# Shaping a nanobody against an Smr domain

The target was an Smr domain-containing protein from a marine sediment metagenome, and the sequence used may represent just one domain of it. The binding site was largely helical, with some contribution from loops.

Target sequence: MISKDYHGYPLNDAIDDLNRIIGEVRMSGRAEYAEFITGFGVIRAAFFSALKTYGLNPSYKIGNEGIIIVVIE

The binder was a nanobody of 120 residues, whose three variable loops are called CDR1, CDR2 and CDR3.

Starting sequence: QVQLVETGGGLVQAGGSLRLSCAASGNISAIVDMGWFRQAPGKQRELVAAIFSNGITVYADSVKGRFTISRDNTKGSVYLQMNSLKPEDTAVYYCAAVLKDSYGKRTRYWGRGTQVTVSS

Co-folded model of the target and the binder:
Amino acid sequence: MISKDYHGYPLNDAIDDLNRIIGEVRMSGRAEYAEFITGFGVIRAAFFSALKTYGLNPSYKIGNEGIIIVVIE
Amino acid sequence: QVQLVETGGGLVQAGGSLRLSCAASGNISAIVDMGWFRQAPGKQRELVAAIFSNGITVYADSVKGRFTISRDNTKGSVYLQMNSLKPEDTAVYYCAAVLKDSYGKRTRYWGRGTQVTVSS
Repeated sequence: MISKDYHGYPLNDAIDDLNRIIGEVRMSGRAEYAEFITGFGVIRAAFFSALKTYGLNPSYKIGNEGIIIVVIE
Repeated sequence: QVQLVETGGGLVQAGGSLRLSCAASGNISAIVDMGWFRQAPGKQRELVAAIFSNGITVYADSVKGRFTISRDNTKGSVYLQMNSLKPEDTAVYYCAAVLKDSYGKRTRYWGRGTQVTVSS
């Protein structure tokens, strides 16, 4: 399981880290459940869009929509 | 159930360029993702760049803007164009491919590696 908090990140740094995580997981040959703590602003919107572009199926965590959940594969 | 063979490594002066190639043989139709890793002496193997079946690419921060990954799905080949090389890029570079079987099981395969040495 991957869990990471992006509060306080500049948007570009958060996206760079997301890209690194996706690349590492996909090239590991394993699936990973991830929770990305993004809050409710530009990082959340950018992460959701990027994950869909990767062809993944992100959703918001029930009870805390400041967290994006996804299986990375 | 693939074999991966890297070519194009060597010695180059800082600021120079190299192009790495990786040829896959075997069950190349099952390849979903391909990429390049590197390992410098005394360090862990790290992802350099990856290219996914949908054509999306990712890069390590240290190589962004300098390295370009590309693939030829028909040949099962992946390439790494390395520009503006630095001594810190010195490492053994490994090709990797992830295959997906008919049950959805993913398996990673490695090449033998090719040495890249960047002199100052």

Residues are numbered sequentially along each chain, with no antibody numbering scheme. Every structure, and every gain, loss or neutral effect, was a computational estimate rather than a measurement.

On the target, the site comprised helical residues D16, N19, I22, G23, E24, R26, M27, S28, T53 and Y54, together with loop residues G29 and E73. Each step edited the binder and compared the variant with the parent sequence, meaning the best design up to that point. Only improvements were carried forward.

## The surface around target M27

Step 1 combined A50N in CDR2 with R108S in CDR3. A50 had rested against target M27, while R108 had hydrogen-bonded to the M27 backbone and touched target S28. In the model, the edits appeared to leave the binder far worse at binding. No reliable pose emerged. Serine was probably too short to preserve the hydrogen bond, and asparagine put a polar group beside a hydrophobic side chain; either could have been responsible.

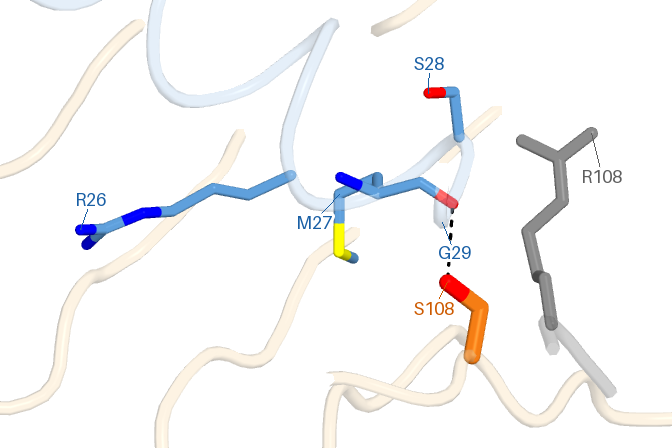
R108S is shown with target R26, M27, S28 and G29, with the old side chain gray, the new one orange and target residues blue. Here and below, any dashes link polar atoms that lie close in one sampled model; the text goes by what most predictions agree on, which may be fewer bonds.

Step 2 introduced D33E and G35Y in CDR1 and I56L in CDR2. D33 had grazed target R26 and M27, G35 had grazed M27, and I56 had lain against target T53 and Y54. The predicted effect on binding was strongly unfavorable, and the variant could not be placed with confidence. A tyrosine ring in place of glycine may have crowded M27, although the other edits could also have contributed.

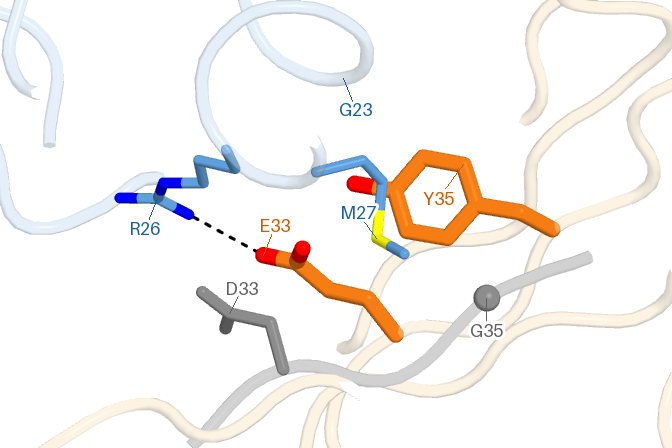
G35Y and D33E are shown with target G23, R26 and M27.

Step 3 paired G35S with A50V, slightly enlarging two residues that had bordered target M27. Owing to these edits, the modelled complex weakened greatly and had no dependable arrangement. Small residues here may have left the hollow into which the methionine fitted.

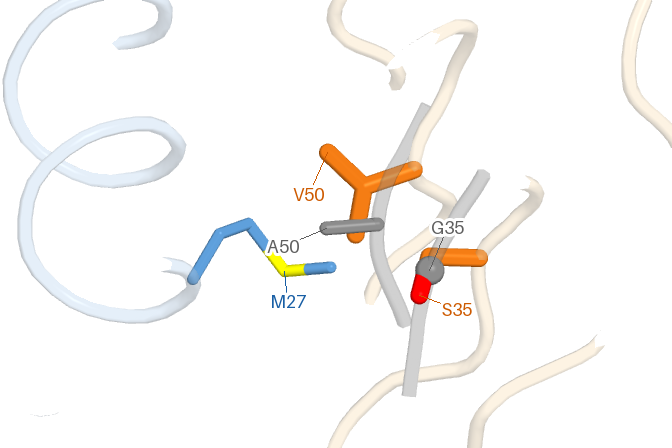
A50V and G35S are shown with target M27.

## The edge near target R26 and G29

Step 4 made S29A in CDR1 and R106K in CDR3. Binder S29 had no persistent contact, whereas R106 had leaned on target G29. Given these edits, the variant was expected to surpass the parent sequence in binding, and it became the new parent. A29 stayed clear of the target, and K106 kept the G29 contact. Lysine retained the positive charge with a slimmer tip, but the contacts did not explain the gain.

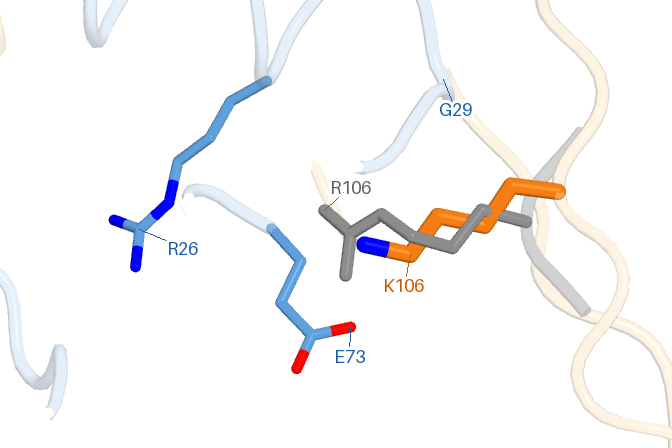
R106K is shown with target R26, G29 and E73.

Step 5 tested D33H alone, where the aspartate had only brushed target R26 and M27. In the model, this edit left the binder better at binding, and it was carried forward. H33 now packed against R26. The flat histidine ring probably offered the arginine a broader surface, whereas aspartate, despite its complementary charge, had hardly engaged it.

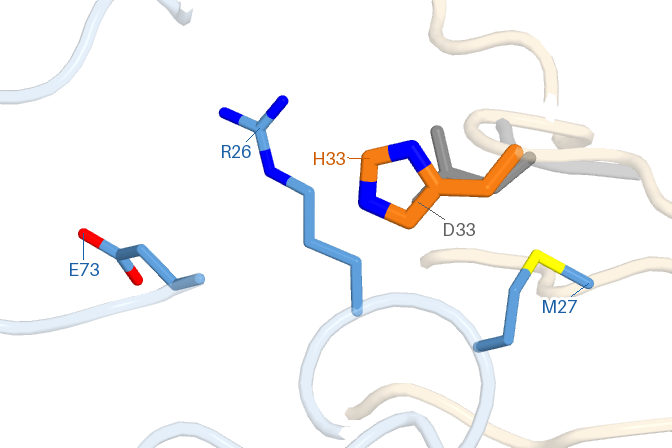
D33H is shown with target R26, M27 and E73.

Step 6 combined H33M, G35A and F52Y. H33 had lain against target R26 and G35 had skimmed target M27, while F52 in CDR2 had touched target I22, R26 and Y54. The computed effect on binding was highly unfavorable. No trustworthy pose was found. Losing the histidine ring, narrowing the space for M27 or adding a hydroxyl to a closely packed ring could each have done harm.

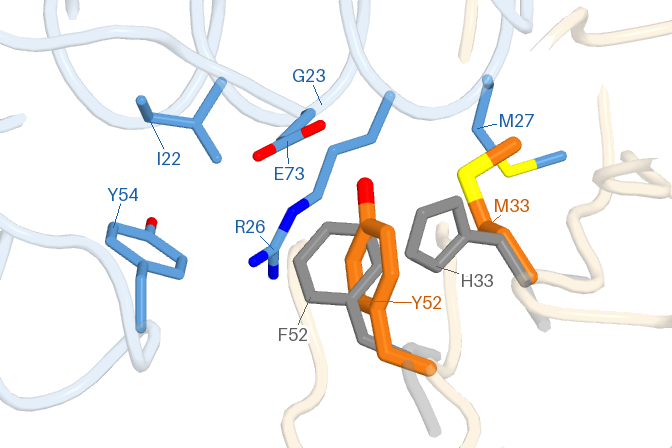
F52Y and H33M are shown with target I22, G23, R26, M27, Y54 and E73, with the variant laid onto the earlier design's pose.

Step 7 made N54W in CDR2 and A96I and K106T in CDR3. Binder N54 had brushed target T53, Y54 and G55, A96 had grazed target M27, and K106 had touched target G29. With these edits, the complex was predicted to weaken sharply. W54 found no lasting partner, but I96 packed against M27, and T106 both touched G29 and hydrogen-bonded to its backbone. Binder V58 also reached target N19, and R108 met target S28. These added contacts did not explain the loss, and showed that more contact need not mean a better design.

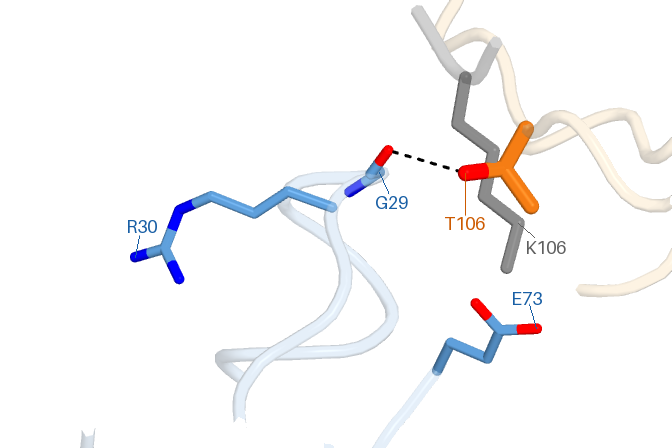
K106T is shown with target G29, R30 and E73.

## The loops at the rim

Step 8 restored the original serine through A29S, at a position with no regular target contact. The variant was expected to roughly equal the parent sequence in binding, so the parent was kept. S29 also stayed off the target. This indifference suggested that R106K had supplied the gain in step 4.

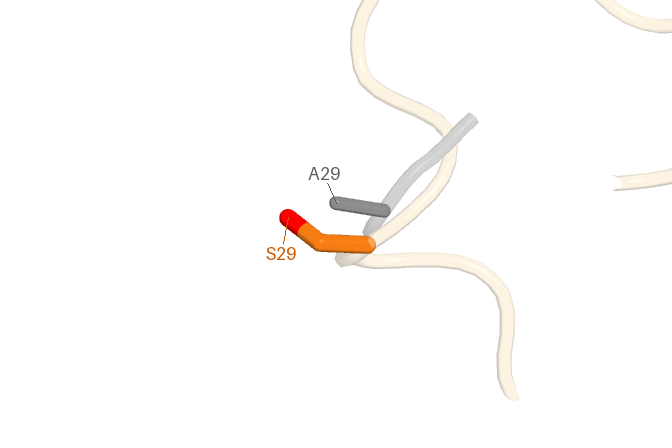
A29S is shown, with no target residue near enough to draw.

Step 9 repeated A29S alongside Y103L in CDR3; neither old residue had held a contact. In the model, the binder appeared no better or worse at binding, and the edits were not kept. Neither new residue engaged the target, so the tyrosine ring at 103 seemed dispensable.

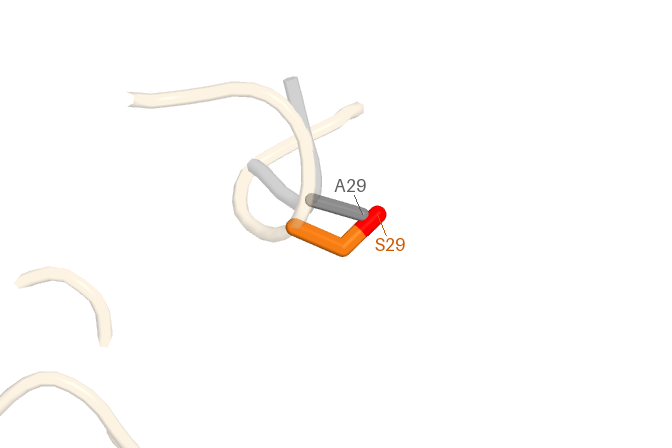
A29S is shown, with the target too distant to appear.

Step 10 tested N54V, replacing the asparagine that had lightly touched target T53, Y54 and G55. The predicted effect on binding was unfavorable. V54 made no sustained contact, and binder D61 lost its contact with target D16. A hydrophobic, β-branched residue may have suited this loop position less well than a small polar one.

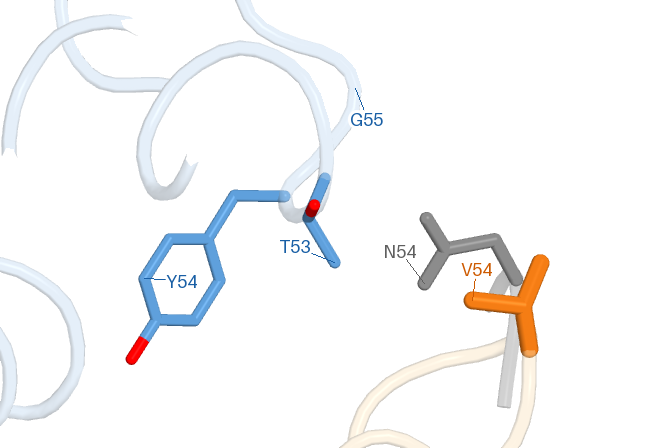
N54V is shown with target T53, Y54 and G55.

Step 11 paired H33P with K106Y, replacing residues that had rested on target R26 and G29, respectively. Owing to these edits, the modelled complex weakened severely, and its pose became uncertain. Proline removed the histidine ring and restricted the backbone, while tyrosine replaced a flexible, charged chain with a rigid ring. Their effects could not be separated.

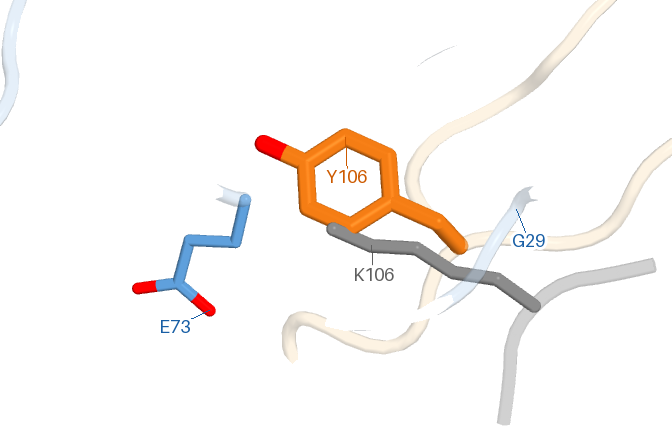
K106Y is shown with target G29 and E73.

Step 12 made V98H alone in CDR3, where valine had fitted against target M27 and G29. Given this edit, the variant was expected to fall far short of the parent sequence in binding. It had no convincing pose. Histidine was probably too large or too polar for the space beside the methionine.

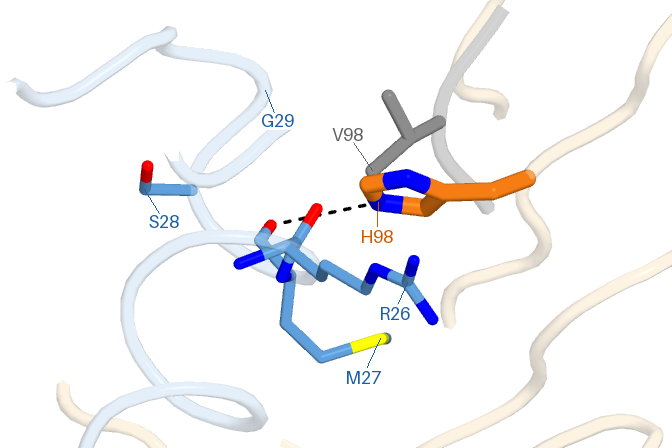
V98H is shown with target R26, M27, S28 and G29.

Step 13 combined A29S, A30G and N54D. Neither alanine had held a contact, and binder N54 had only skimmed target T53, Y54 and G55. In the model, the edits left the binder better at binding, and this variant became the parent sequence. None of the new residues touched the target consistently, but binder F52, I56 and V58 gained contacts with target G23, T53 and N19, respectively. The benefit was probably indirect, since glycine and aspartate both accommodate tight turns and may have helped the loops settle. A29S had been neutral alone, which pointed to A30G, N54D or both.

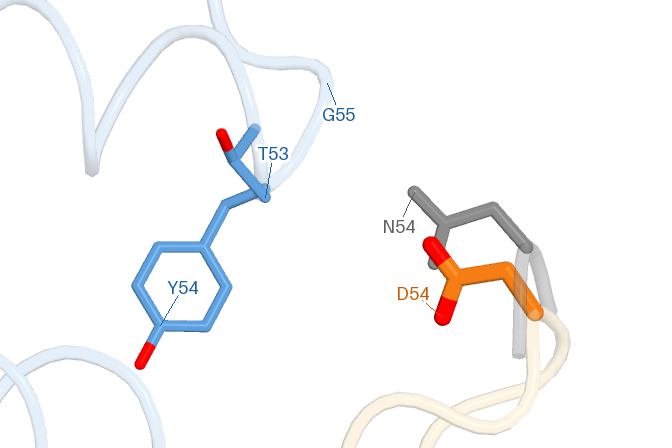
N54D is shown with target T53, Y54 and G55.

## The central face, from target M27 to Y54

Step 14 introduced G35D and A96D, at positions that had each grazed target M27. The computed effect on binding was strongly unfavorable, with no credible pose. Burying carboxylates beside a methionine would strip them of water without supplying a compensating charge, which was a likely cause.

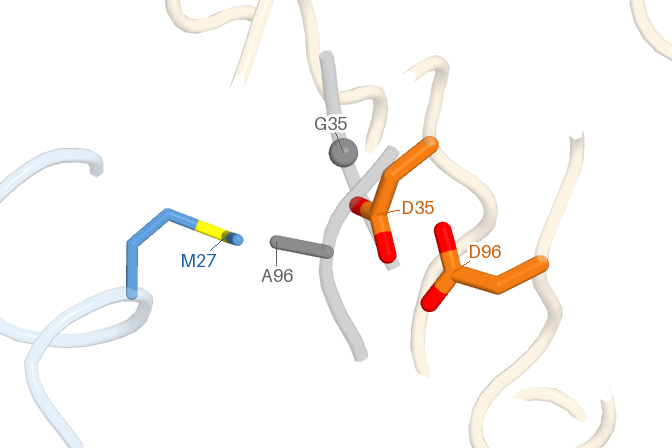
G35D and A96D are shown with target M27.

Step 15 paired F52S with R108Y. F52 had spanned target I22, G23, R26 and Y54, and R108 had hydrogen-bonded to the backbone of target M27. With these edits, the complex was predicted to weaken greatly, and the binder could not be positioned reliably. Serine could not cover the same surface, and tyrosine may not have reproduced the hydrogen bond.

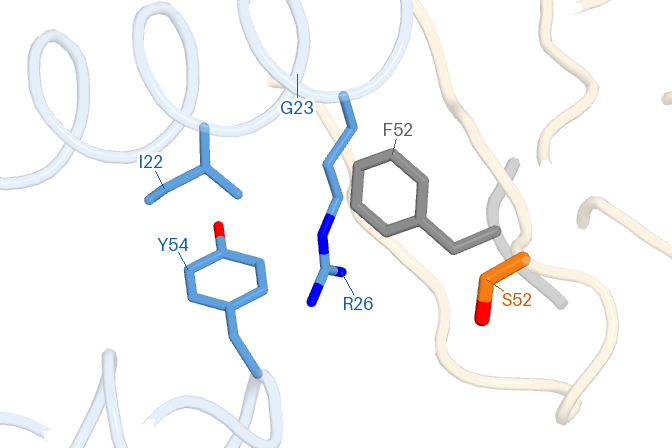
F52S is shown with target I22, G23, R26 and Y54.

Step 16 tested F52M alone, at the same patch of target I22, G23, R26 and Y54. The variant was expected to fall well below the parent sequence in binding, by a large margin. M52 retained only the R26 contact. Hydrophobicity was apparently insufficient, as a flexible chain did not fill the space as the phenyl ring had.

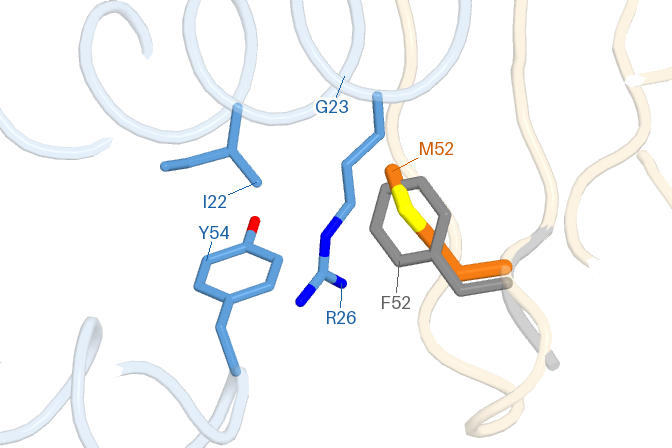
F52M is shown with target I22, G23, R26 and Y54.

Step 17 combined F52H, at that patch, with K106R, beside target G29. In the model, the binder appeared far worse at binding. H52 touched only target R26, while R106 kept G29 and formed a salt bridge with target E73. Binder L47 gained target M27, and V58 shifted from target Y54 to G23. The smaller, more polar ring probably fitted poorly, although undoing the lysine edit may also have mattered.

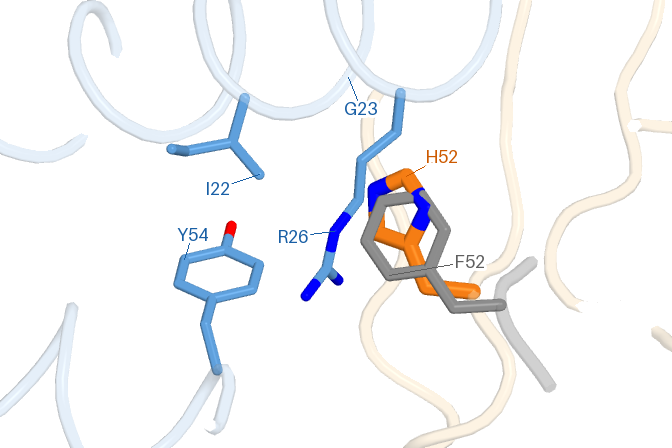
F52H is shown with target I22, G23, R26 and Y54.

Step 18 made F52W, V58P and V98I. Beside F52 and its patch, V58 had touched target N19 and Y54, and V98 had touched target M27 and G29. The predicted effect on binding was highly unfavorable. W52 and I98 preserved their predecessors' contacts, P58 kept only N19, and binder L47 gained M27. Proline may have distorted the strand, or the larger side chains may have fitted less comfortably against the same partners.

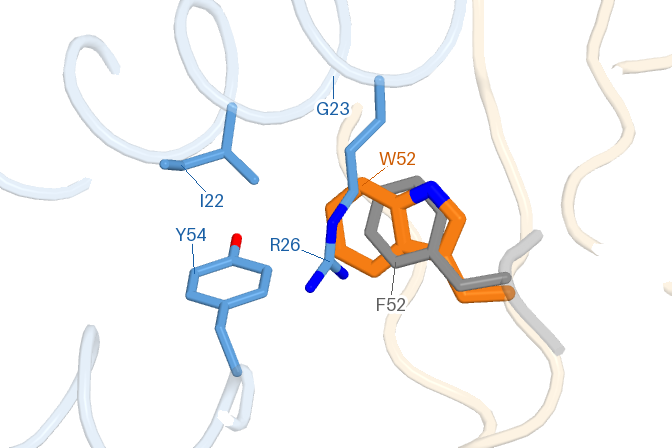
F52W is shown with target I22, G23, R26 and Y54.

Step 19 paired G35A, where glycine had barely reached target M27, with F52I, at the patch between target I22 and Y54. Owing to these edits, the modelled complex weakened greatly. A35 packed against M27, but binder A50 lost that contact. I52 kept only target R26 and Y54, while binder V58 lost Y54 and V98 lost target G29. The added methyl may have displaced M27, and isoleucine covered less of the patch than the ring had.

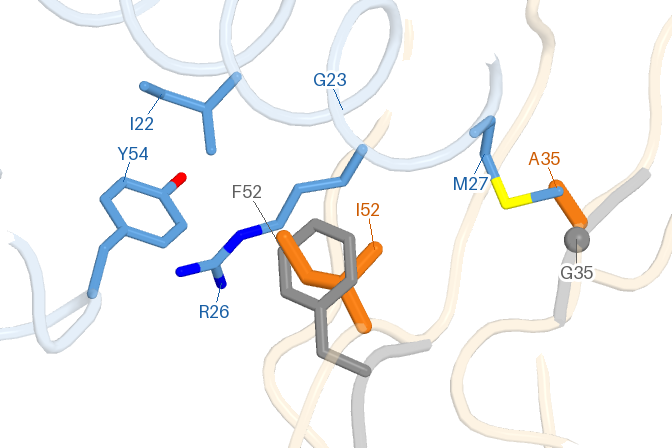
F52I and G35A are shown with target I22, G23, R26, M27 and Y54.

## What the target favored

The best design came from step 13 and differed from the start by A30G, D33H, N54D and R106K. It was predicted to bind far better than the starting nanobody, with a confidently modelled interface.

Final sequence: QVQLVETGGGLVQAGGSLRLSCAASGNISGIVHMGWFRQAPGKQRELVAAIFSDGITVYADSVKGRFTISRDNTKGSVYLQMNSLKPEDTAVYYCAAVLKDSYGKKTRYWGRGTQVTVSS

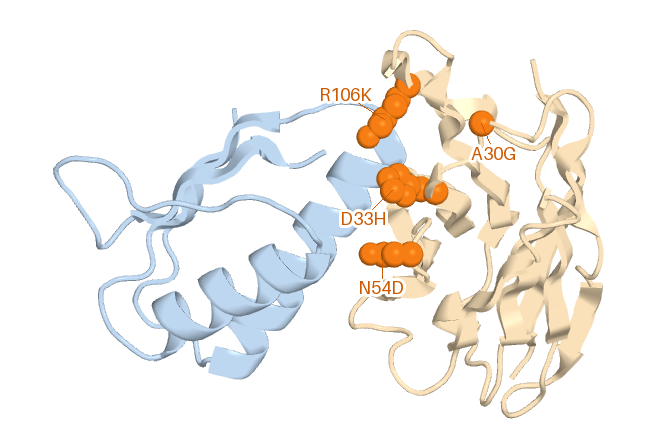
The final complex is shown with the target pale blue, the binder pale orange and the side chains that differ from the start as orange spheres.

The predictions favored a close, nonpolar fit around target M27, provided by binder F37, A50 and V98, with small residues at 35 and 96 and R108 bonding to the methionine's backbone. They also favored phenylalanine at 52, across target I22, G23, R26 and Y54, and histidine at 33 against R26. Binder I56 and V58 extended the packing around Y54, L47 covered target G23 and E24, and K64 formed a salt bridge with target D16 despite the like charge of binder D61 nearby.

At the margins, the predictions favored lysine at 106 and a small polar residue at 54, with aspartate there accompanied by glycine at 30. Binder positions 29 and 103 tolerated the edits tried. The changes to avoid were added bulk or charge around target M27, replacement of F52 and loss of R108, although many of these were tested only alongside other edits.